# A nanobody against an archaeal cupin domain

The starting design is a nanobody that lies against loops and strands of its target, a cupin domain-containing protein from Archaea.

Target sequence: MEDVVVVRKGESKKTINLGAGPIRLLAKSETLEGMTVEIEPGKGIPKVYSHEGEEIRIVLEGEIEVEVSGKKYLLKQGDVMWQKSKLLHKIRNPGKKKAVYFSVDIPPSLEW

Starting nanobody: EVQLVESGGGLVQAGGSLRLSCVASGIIISKHVLAWYRQPPGNERDWVATIGDDETLYADSVKGRFTVSRDNAKNTLYLQMNSLEPEDTATYYCWDLKFNIWGQGTLVTVSS

In silico complex, binder last:
Amino acid sequence: MEDVVVVRKGESKKTINLGAGPIRLLAKSETLEGMTVEIEPGKGIPKVYSHEGEEIRIVLEGEIEVEVSGKKYLLKQGDVMWQKSKLLHKIRNPGKKKAVYFSVDIPPSLEW
Amino acid sequence: EVQLVESGGGLVQAGGSLRLSCVASGIIISKHVLAWYRQPPGNERDWVATIGDDETLYADSVKGRFTVSRDNAKNTLYLQMNSLEPEDTATYYCWDLKFNIWGQGTLVTVSS
Repeated sequence: MEDVVVVRKGESKKTINLGAGPIRLLAKSETLEGMTVEIEPGKGIPKVYSHEGEEIRIVLEGEIEVEVSGKKYLLKQGDVMWQKSKLLHKIRNPGKKKAVYFSVDIPPSLEW
Repeated sequence: EVQLVESGGGLVQAGGSLRLSCVASGIIISKHVLAWYRQPPGNERDWVATIGDDETLYADSVKGRFTVSRDNAKNTLYLQMNSLEPEDTATYYCWDLKFNIWGQGTLVTVSS
């Protein structure tokens, strides 16, 4: 594994699209996983699992609504949210424009 | 070992219906995000549908005609395809997000 990895804007190590917009996997080590997620207007990420660890996200563009354990939080550009990953969460774009956020999971949650 | 096995493909006349199955082993499908993709002859794989906890997403080209569902007791994902058109001719794959695992595919041919 390289000691330093640079991913340029718009690029990714792997891109996944589940119908709501691209999920760009940027970096992964044994301890963390970083990604950007774009969400089309009115759509939500179909996330159905919890896992050990923590995650932190920052909104880069637009706004997102995050529901954690039944409570809804509206995050606007620049807002930061941390949570324990074992709490079930759902993320959607309630706005009329593209939303983008950057997220780090500790430890990694996906195989790639 | 995680394994996905598709079945139910075949030859069908335009306007007909077909139900595809994807039997999973090594995962509990109710706890995973799963998707159907298709690869038309000579083309790249296209996203068809995604099913998560409380959200199901469809490509515009299949909305209203295709339905994704799952039977948790049989650990099986389904794709019900109605009002089939020749443009639906493709090899259909199921895919698991967490493990990045594909099935072998099942061929659907729609004749006019």

Residues are numbered sequentially along each chain, without an antibody scheme. All structures here are computed, and so is every verdict on whether a change strengthens, weakens or maintains binding; nothing is measured.

The binder's framework residues Tyr37 and Trp47 meet the target's Asn17–Gly19 loop. CDR1 and CDR2 gather around the target's Pro46, and the binder's Asp54 forms a salt bridge with the target's Lys90. CDR3 reaches from the target's Lys14, Ile16 and Leu18 to its C-terminal tail. Each variant is built on, and compared with, the best design so far, called the baseline.

## CDR3 and the flank of CDR2

The first variant has proline in place of Asn100, a CDR3 residue that hydrogen-bonds to the target's Lys14. Predicted binding is much weaker, and no reliable pose emerges. Proline cannot make that bond, and its ring also restricts the backbone, which may keep the loop from taking its shape.

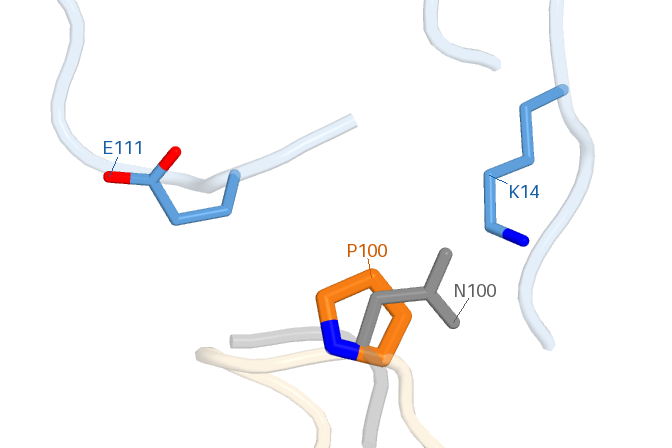
Proline in place of Asn100, laid onto the earlier pose near the target's Lys14 and Glu111, with the old side chain gray, the new one orange and target residues blue. In every panel, a dashed line is a polar contact in that particular model; some don't hold up in repeat predictions, and the text doesn't count them.

Next come leucine in place of Gly52, which grazes the target's Pro46, and proline in place of Phe99, which rests on the target's Glu111. The pair is predicted to destabilize the complex severely, leaving its arrangement uncertain. Crowding in CDR2 or stiffening of CDR3 could each be responsible.

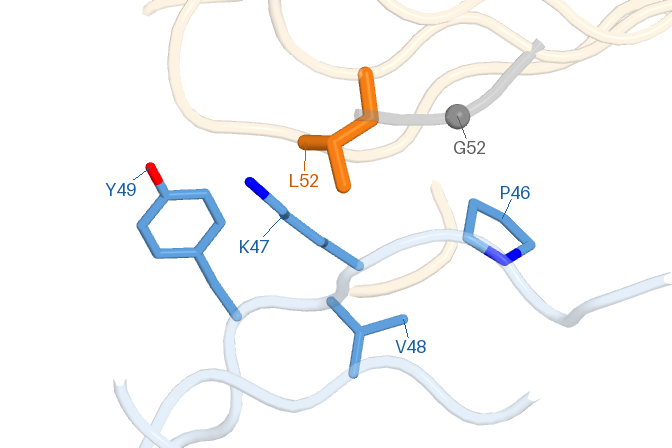
Leucine in place of Gly52, with the target's Pro46, Lys47, Val48 and Tyr49.

Another variant combines asparagine in place of Lys31, leucine in place of Asp53 and tyrosine in place of Leu57. Lys31 and Asp53 only brush the target's Tyr49 and Lys47, respectively, while Leu57 lies against its Gly19 and Pro46. This combination is predicted to improve binding and becomes the baseline.

Asn31 now packs against the target's Tyr49, Leu53 against its Lys47 and Tyr57 against its Pro46. The binder's Asp54 switches its salt bridge from the target's Lys90 to Lys47, and the binder's Glu55 leaves the target's Gly44 to rest on Pro46 and hydrogen-bond to the Lys47 backbone. A closer fit along this loop probably explains the gain, though no single change can be credited.

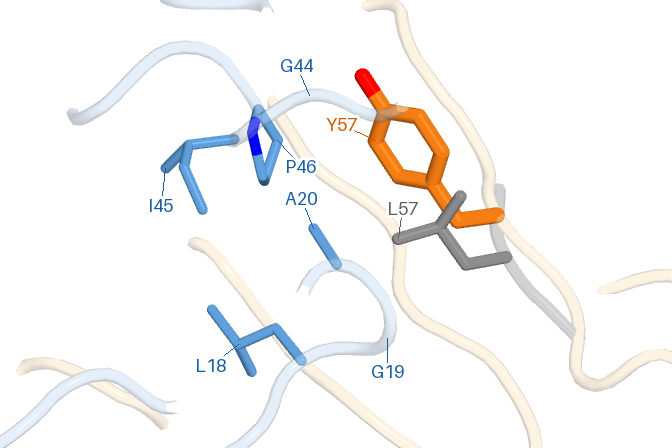
Tyrosine in place of Leu57, with the target's Leu18–Ala20 and Gly44–Pro46.

Tyrosine in place of Phe99 adds a hydroxyl to the ring lying on the target's Glu111. Predicted binding is essentially unchanged, so phenylalanine stays. The tyrosine makes the same contact, suggesting that its hydroxyl has little to do, and the binder's Leu53 picks up the target's Leu88 without evident benefit.

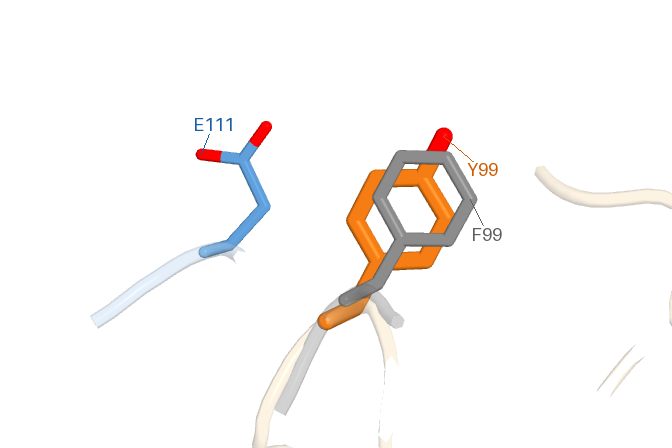
Tyrosine in place of Phe99, beside the target's Glu111.

## Around the target's Pro46 and Leu18

One variant brings together proline in place of Val33, leucine in place of Gly52 and asparagine in place of Asp54. Val33 packs on the target's Pro46, Gly52 skims Pro46 and Lys47, and Asp54 pairs with the charge of Lys47. The variant comes out far behind in the prediction, with no dependable pose. A constrained backbone, added bulk and a lost charge are all plausible causes.

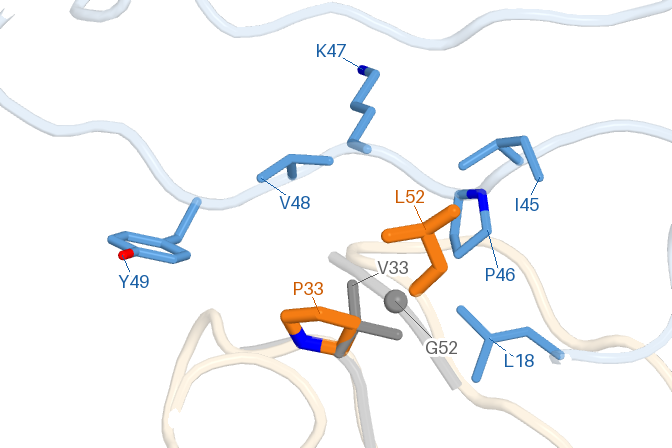
Proline in place of Val33 and leucine in place of Gly52, laid onto the earlier pose by the target's Leu18 and Ile45–Tyr49.

Phenylalanine in place of Gly52, at the edge of the target's Pro46 and Lys47, is then paired with tyrosine in place of Phe99, over its Glu111. Together they are predicted to impair binding greatly, and the binder cannot be placed with confidence. Since Tyr99 is harmless alone, suspicion falls on position 52, which seems to lack room for a large side chain or to need glycine's backbone freedom.

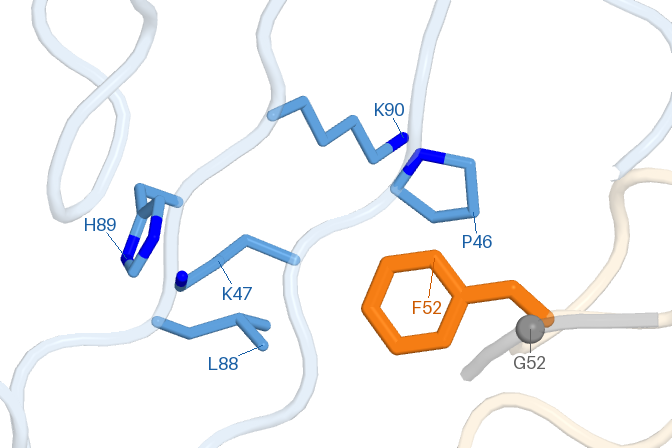
Phenylalanine in place of Gly52, with the target's Pro46, Lys47 and Leu88–Lys90.

The following variant has tyrosine in place of Asn31, glycine in place of Thr50 and phenylalanine in place of Tyr57. Asn31 rests on the target's Tyr49 and Tyr57 on its Pro46, while Thr50 packs on its Leu18 and hydrogen-bonds to that residue's backbone. Predicted binding is weaker.

Tyr31 scarcely reaches the target's Tyr49, and Gly50 makes no lasting contact. Phe57 covers the target's Leu18 and Pro46, and Leu53 gains its Leu88, but these apparently do not compensate. Losing the threonine's hydrogen bond is a likely contributor.

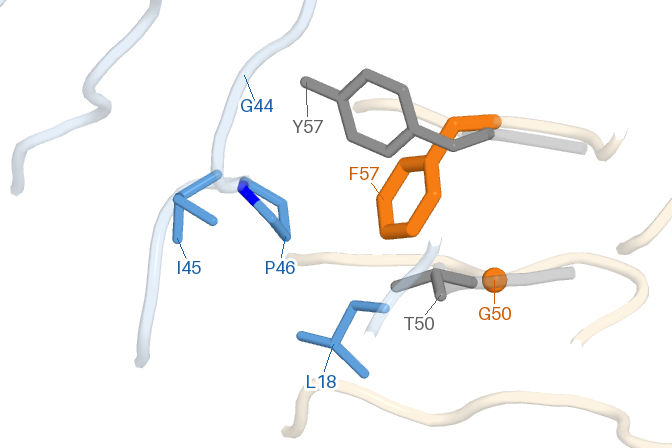
Phenylalanine in place of Tyr57 and glycine in place of Thr50, with the target's Leu18 and Gly44–Pro46.

Tryptophan in place of Glu55 is tried with isoleucine in place of Tyr57 and glutamine in place of Lys98. Glu55 touches the target's Pro46, Lys47 and Lys90 and bonds to the Lys47 backbone; Tyr57 shares Pro46. Lys98 packs against and hydrogen-bonds to the target's Tyr49, and pairs backbone to backbone with its Glu111. The set is predicted to diminish binding sharply and yields no trustworthy pose. Among other possible causes, a bulky neutral ring may suit the two target lysines poorly.

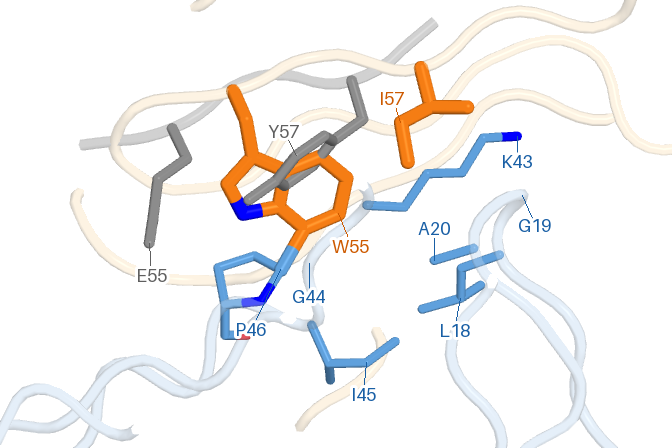
Tryptophan in place of Glu55 and isoleucine in place of Tyr57, with the target's Leu18–Ala20 and Lys43–Pro46.

Tyrosine in place of Thr50 alters the partner of the target's Leu18, and glutamine in place of Leu97 alters the partner of its Leu110. Predicted binding is far weaker, with the pose unresolved. The ring may be too large for the threonine's space, and a polar amide is a poor match for leucine; either could suffice.

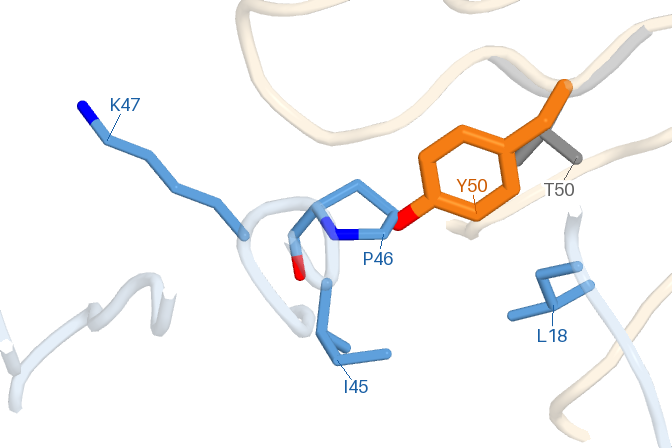
Tyrosine in place of Thr50, laid onto the earlier pose beside the target's Leu18 and Ile45–Lys47.

Tryptophan in place of Glu55 returns, now with glutamine in place of Tyr57. Both old residues lie on the target's Pro46, and Glu55 also engages its Lys47 and Lys90. These changes are predicted to destabilize the complex greatly, and no convincing pose is found. With Lys98 intact, changing this CDR2 pair is evidently enough, although the two effects remain entangled.

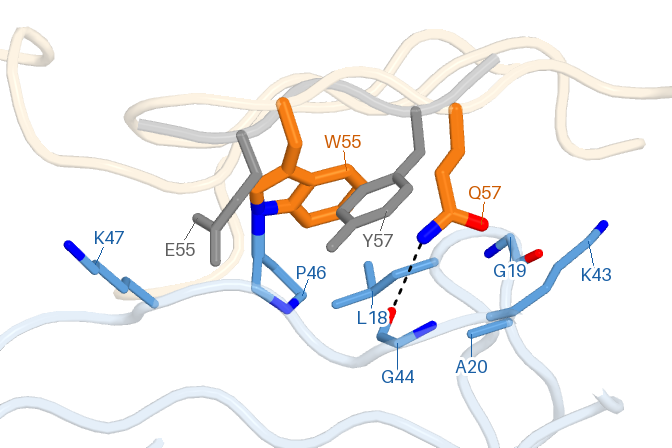
Tryptophan in place of Glu55 and glutamine in place of Tyr57, with the target's Leu18–Ala20, Gly44, Pro46 and Lys47.

## The target's tail and the CDR2 rim

In CDR3, tyrosine in place of Leu97 accompanies valine in place of Phe99. The old residues rest on the target's Leu110 and Glu111, respectively. The pair is predicted to boost binding, and both changes enter the baseline.

Tyr97 spans the target's Ile16, Leu18, Leu110 and Trp112, and its backbone hydrogen-bonds to Trp112. Val99 keeps the contact with the target's Glu111, which now also forms a salt bridge with the binder's Lys98. The larger ring plausibly fills a hydrophobic hollow better than leucine, though valine may share in the gain.

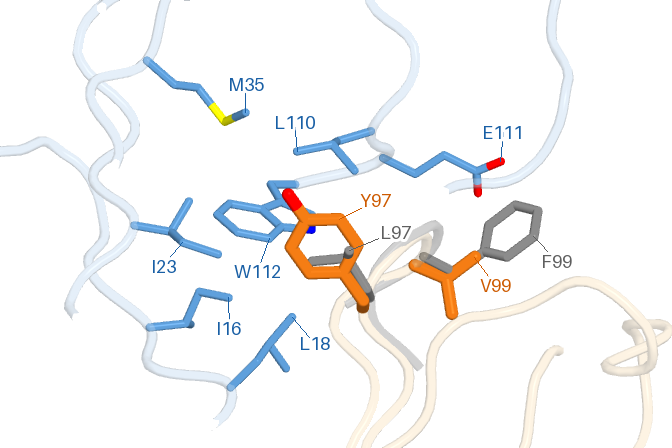
Tyrosine in place of Leu97 and valine in place of Phe99, with the target's Ile16, Leu18, Ile23, Met35 and Leu110–Trp112.

Back in CDR2, a variant has glycine in place of Leu53, which packs on the target's Lys47 and Leu88, and leucine in place of Tyr57, which packs on its Pro46. It comes out far behind in the prediction. Gly53 has no stable contact, while Leu57 touches the target's Gly19 and Pro46. The binder's Val33 and Glu55 lose Pro46, and Asp54 loses its salt bridge to the target's Lys47, suggesting that the whole patch loosens.

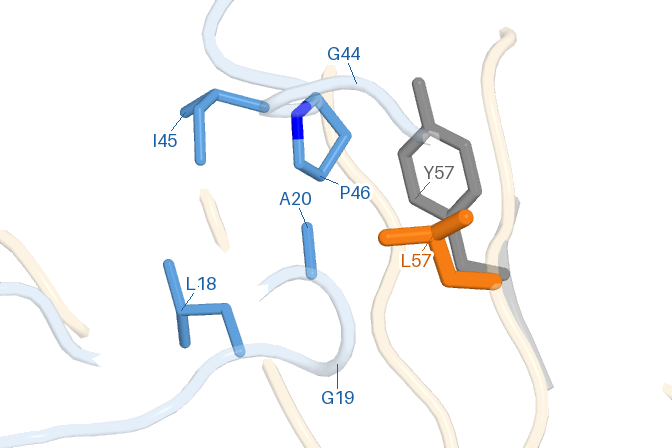
Leucine in place of Tyr57, with the target's Leu18–Ala20 and Gly44–Pro46.

Glycine in place of Asn100 removes a side chain that hydrogen-bonds to the target's Lys14 and packs against Lys14 and Trp112. Predicted binding is stronger, and the glycine is carried forward.

Gly100 merely brushes the target's Trp112. The binder's Trp102 gains the target's Ile16, while Tyr97 loses it and Val33 loses the target's Leu18. These contacts do not explain the gain. Glycine may let CDR3 settle more easily, which would fit the earlier result with proline and suggests that the Lys14 bond is dispensable.

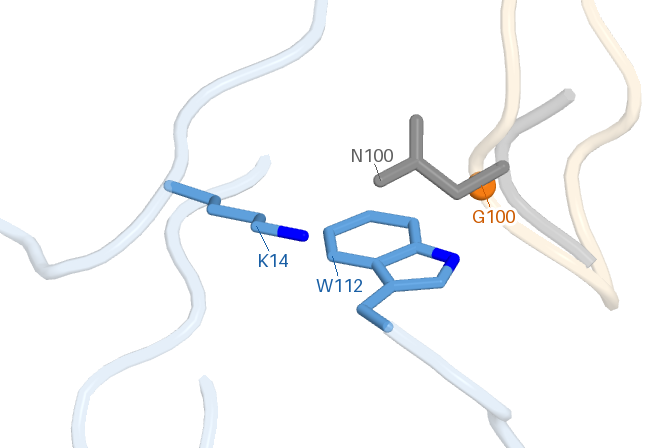
Glycine in place of Asn100, with the target's Lys14 and Trp112.

A further variant has phenylalanine in place of Leu53, proline in place of Glu55 and alanine in place of Tyr57. Leu53 rests on the target's Leu88, and the other two on its Pro46; Glu55 also bonds to the target's Lys47 backbone and forms a salt bridge with Lys90. The trio is predicted to impair binding severely, without a credible pose. Proline removes a charge and alanine a packing surface, but their shares, and that of phenylalanine, are unknown.

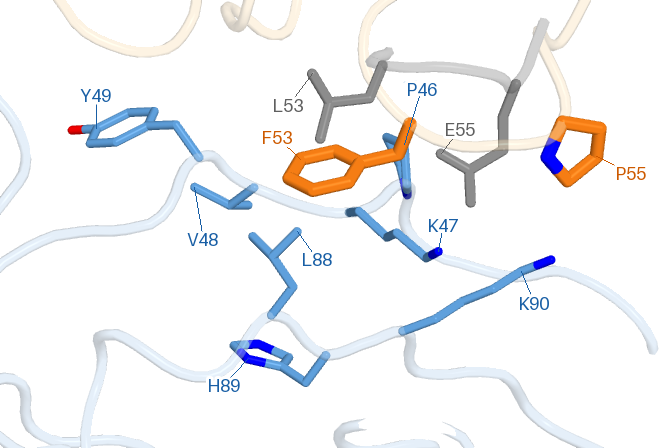
Phenylalanine in place of Leu53 and proline in place of Glu55, laid onto the earlier pose by the target's Pro46–Tyr49 and Leu88–Lys90.

## The CDR3 loop and the middle of the interface

Asparagine in place of Val99 changes a residue now only lightly in touch with the target's Glu111 and Trp112. The change is predicted to diminish binding.

Asn99 makes the same faint contacts, and the differences lie elsewhere. The binder's Tyr37 loses the target's Ile16 and its bond to the Asn17 backbone, and Trp47 loses its bond to the target's Leu18 backbone. Asp54 gains a salt bridge to the target's Lys90, and Tyr57 reaches its Gly19 and Ala20. Position 99 may therefore influence how the whole binder sits.

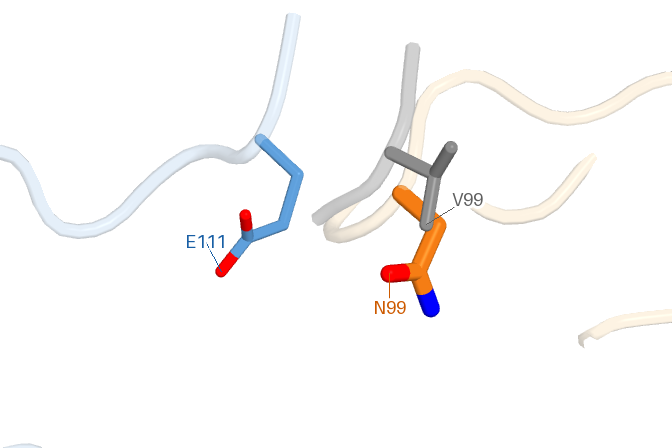
Asparagine in place of Val99, beside the target's Glu111.

Threonine in place of Asp54 comes with phenylalanine in place of Tyr97 and arginine in place of Gly100. Asp54 and Gly100 just graze the target's Lys47 and Trp112, respectively, whereas Tyr97 lies among its Leu18, Val48, Leu110 and Trp112 and bonds through its backbone to Trp112. Predicted binding is much weaker, and the pose is uncertain. Arginine may hamper the loop, but the missing hydroxyl or acidic group could also matter.

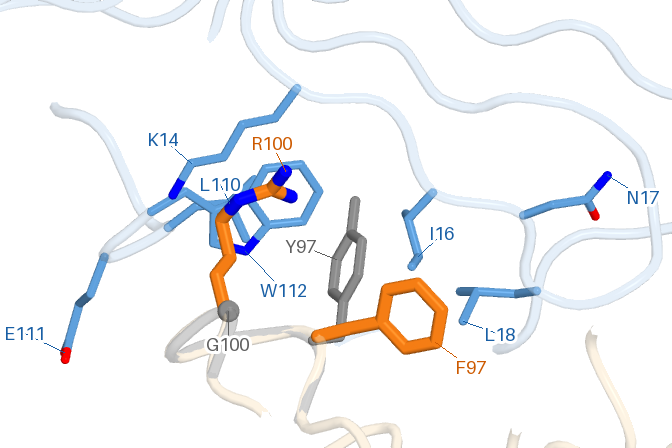
Phenylalanine in place of Tyr97 and arginine in place of Gly100, laid onto the earlier pose by the target's Lys14, Ile16–Leu18 and Leu110–Trp112.

Isoleucine in place of Val33 and serine in place of Tyr57 change residues that both pack on the target's Pro46. This variant falls far behind in the prediction and has no reliable placement. Serine probably leaves the proline poorly covered, and isoleucine may crowd it.

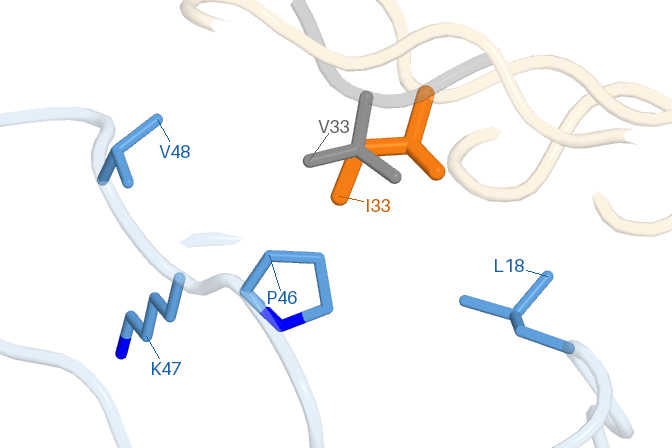
Isoleucine in place of Val33, with the target's Leu18 and Pro46–Val48.

Glycine in place of Tyr97 removes the ring set among the target's Leu18, Val48, Leu110 and Trp112. On its own, this is predicted to destabilize the complex greatly, and no firm pose remains. The result supports the inference that this side chain anchors CDR3 in a hydrophobic hollow.

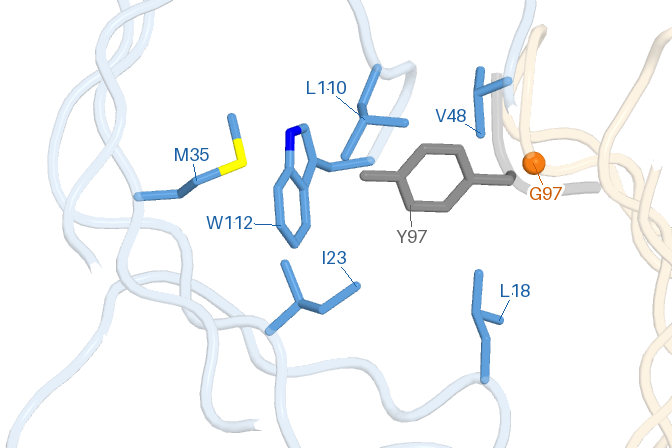
Glycine in place of Tyr97, with the target's Leu18, Ile23, Met35, Val48, Leu110 and Trp112.

Methionine in place of Thr50 replaces the residue that packs on the target's Leu18 and hydrogen-bonds to its backbone. Predicted binding is far weaker, again without a dependable pose. Methionine, like glycine and tyrosine before it, cannot offer a short hydroxyl-bearing side chain, which seems to be what this spot requires.

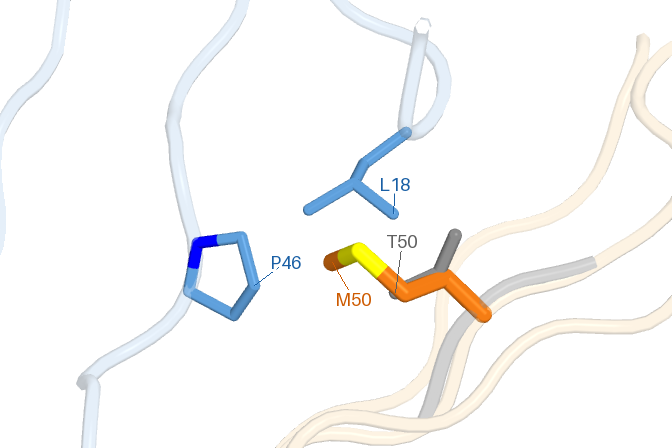
Methionine in place of Thr50, laid onto the earlier pose beside the target's Leu18 and Pro46.

## The interface as a whole

The best design carries Asn31, Leu53, Tyr57, Tyr97, Val99 and Gly100. Its predicted binding is far stronger than that of the starting nanobody, and its interface is modelled with confidence.

Final nanobody: EVQLVESGGGLVQAGGSLRLSCVASGIIISNHVLAWYRQPPGNERDWVATIGLDETYYADSVKGRFTVSRDNAKNTLYLQMNSLEPEDTATYYCWDYKVGIWGQGTLVTVSS

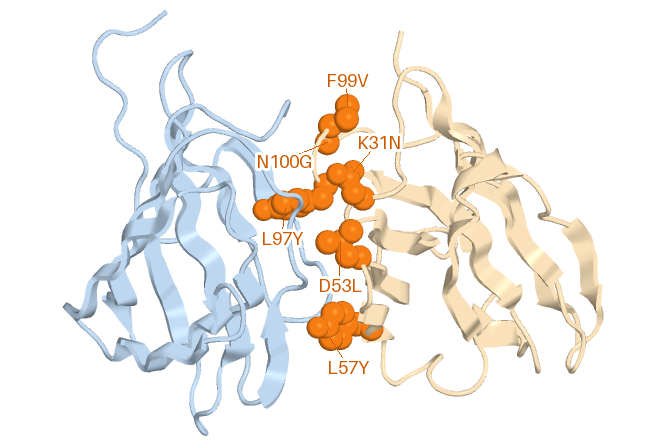
The final complex, with the target pale blue, the binder pale orange and the side chains that differ from the start as orange spheres.

The predictions favor a binder that covers the target's hydrophobic Ile16, Leu18, Val48, Leu110 and Trp112 with aromatic side chains. Tyr97 is the best-supported anchor, joined by Trp95 and Trp102. The binder's Tyr37, Trp47 and Thr50 hydrogen-bond to the target's Asn17–Leu18 backbone, and position 50 appears to need threonine's small size and hydroxyl. Lys98 holds the target's Tyr49 and the backbone of its Glu111.

Around the target's Pro46, the favored arrangement is Val33, Tyr57 and an acidic Glu55 reaching the target's Lys47 backbone and Lys90, with Leu53 on the target's Leu88. These preferences rest on combined changes and are less certain individually. In CDR3, the predictions prefer a nonpolar or aromatic residue at 99 and glycine at 100. They argue against bulk at 50 and 52, proline at 100, asparagine at 99, and stripping away the ring at 97.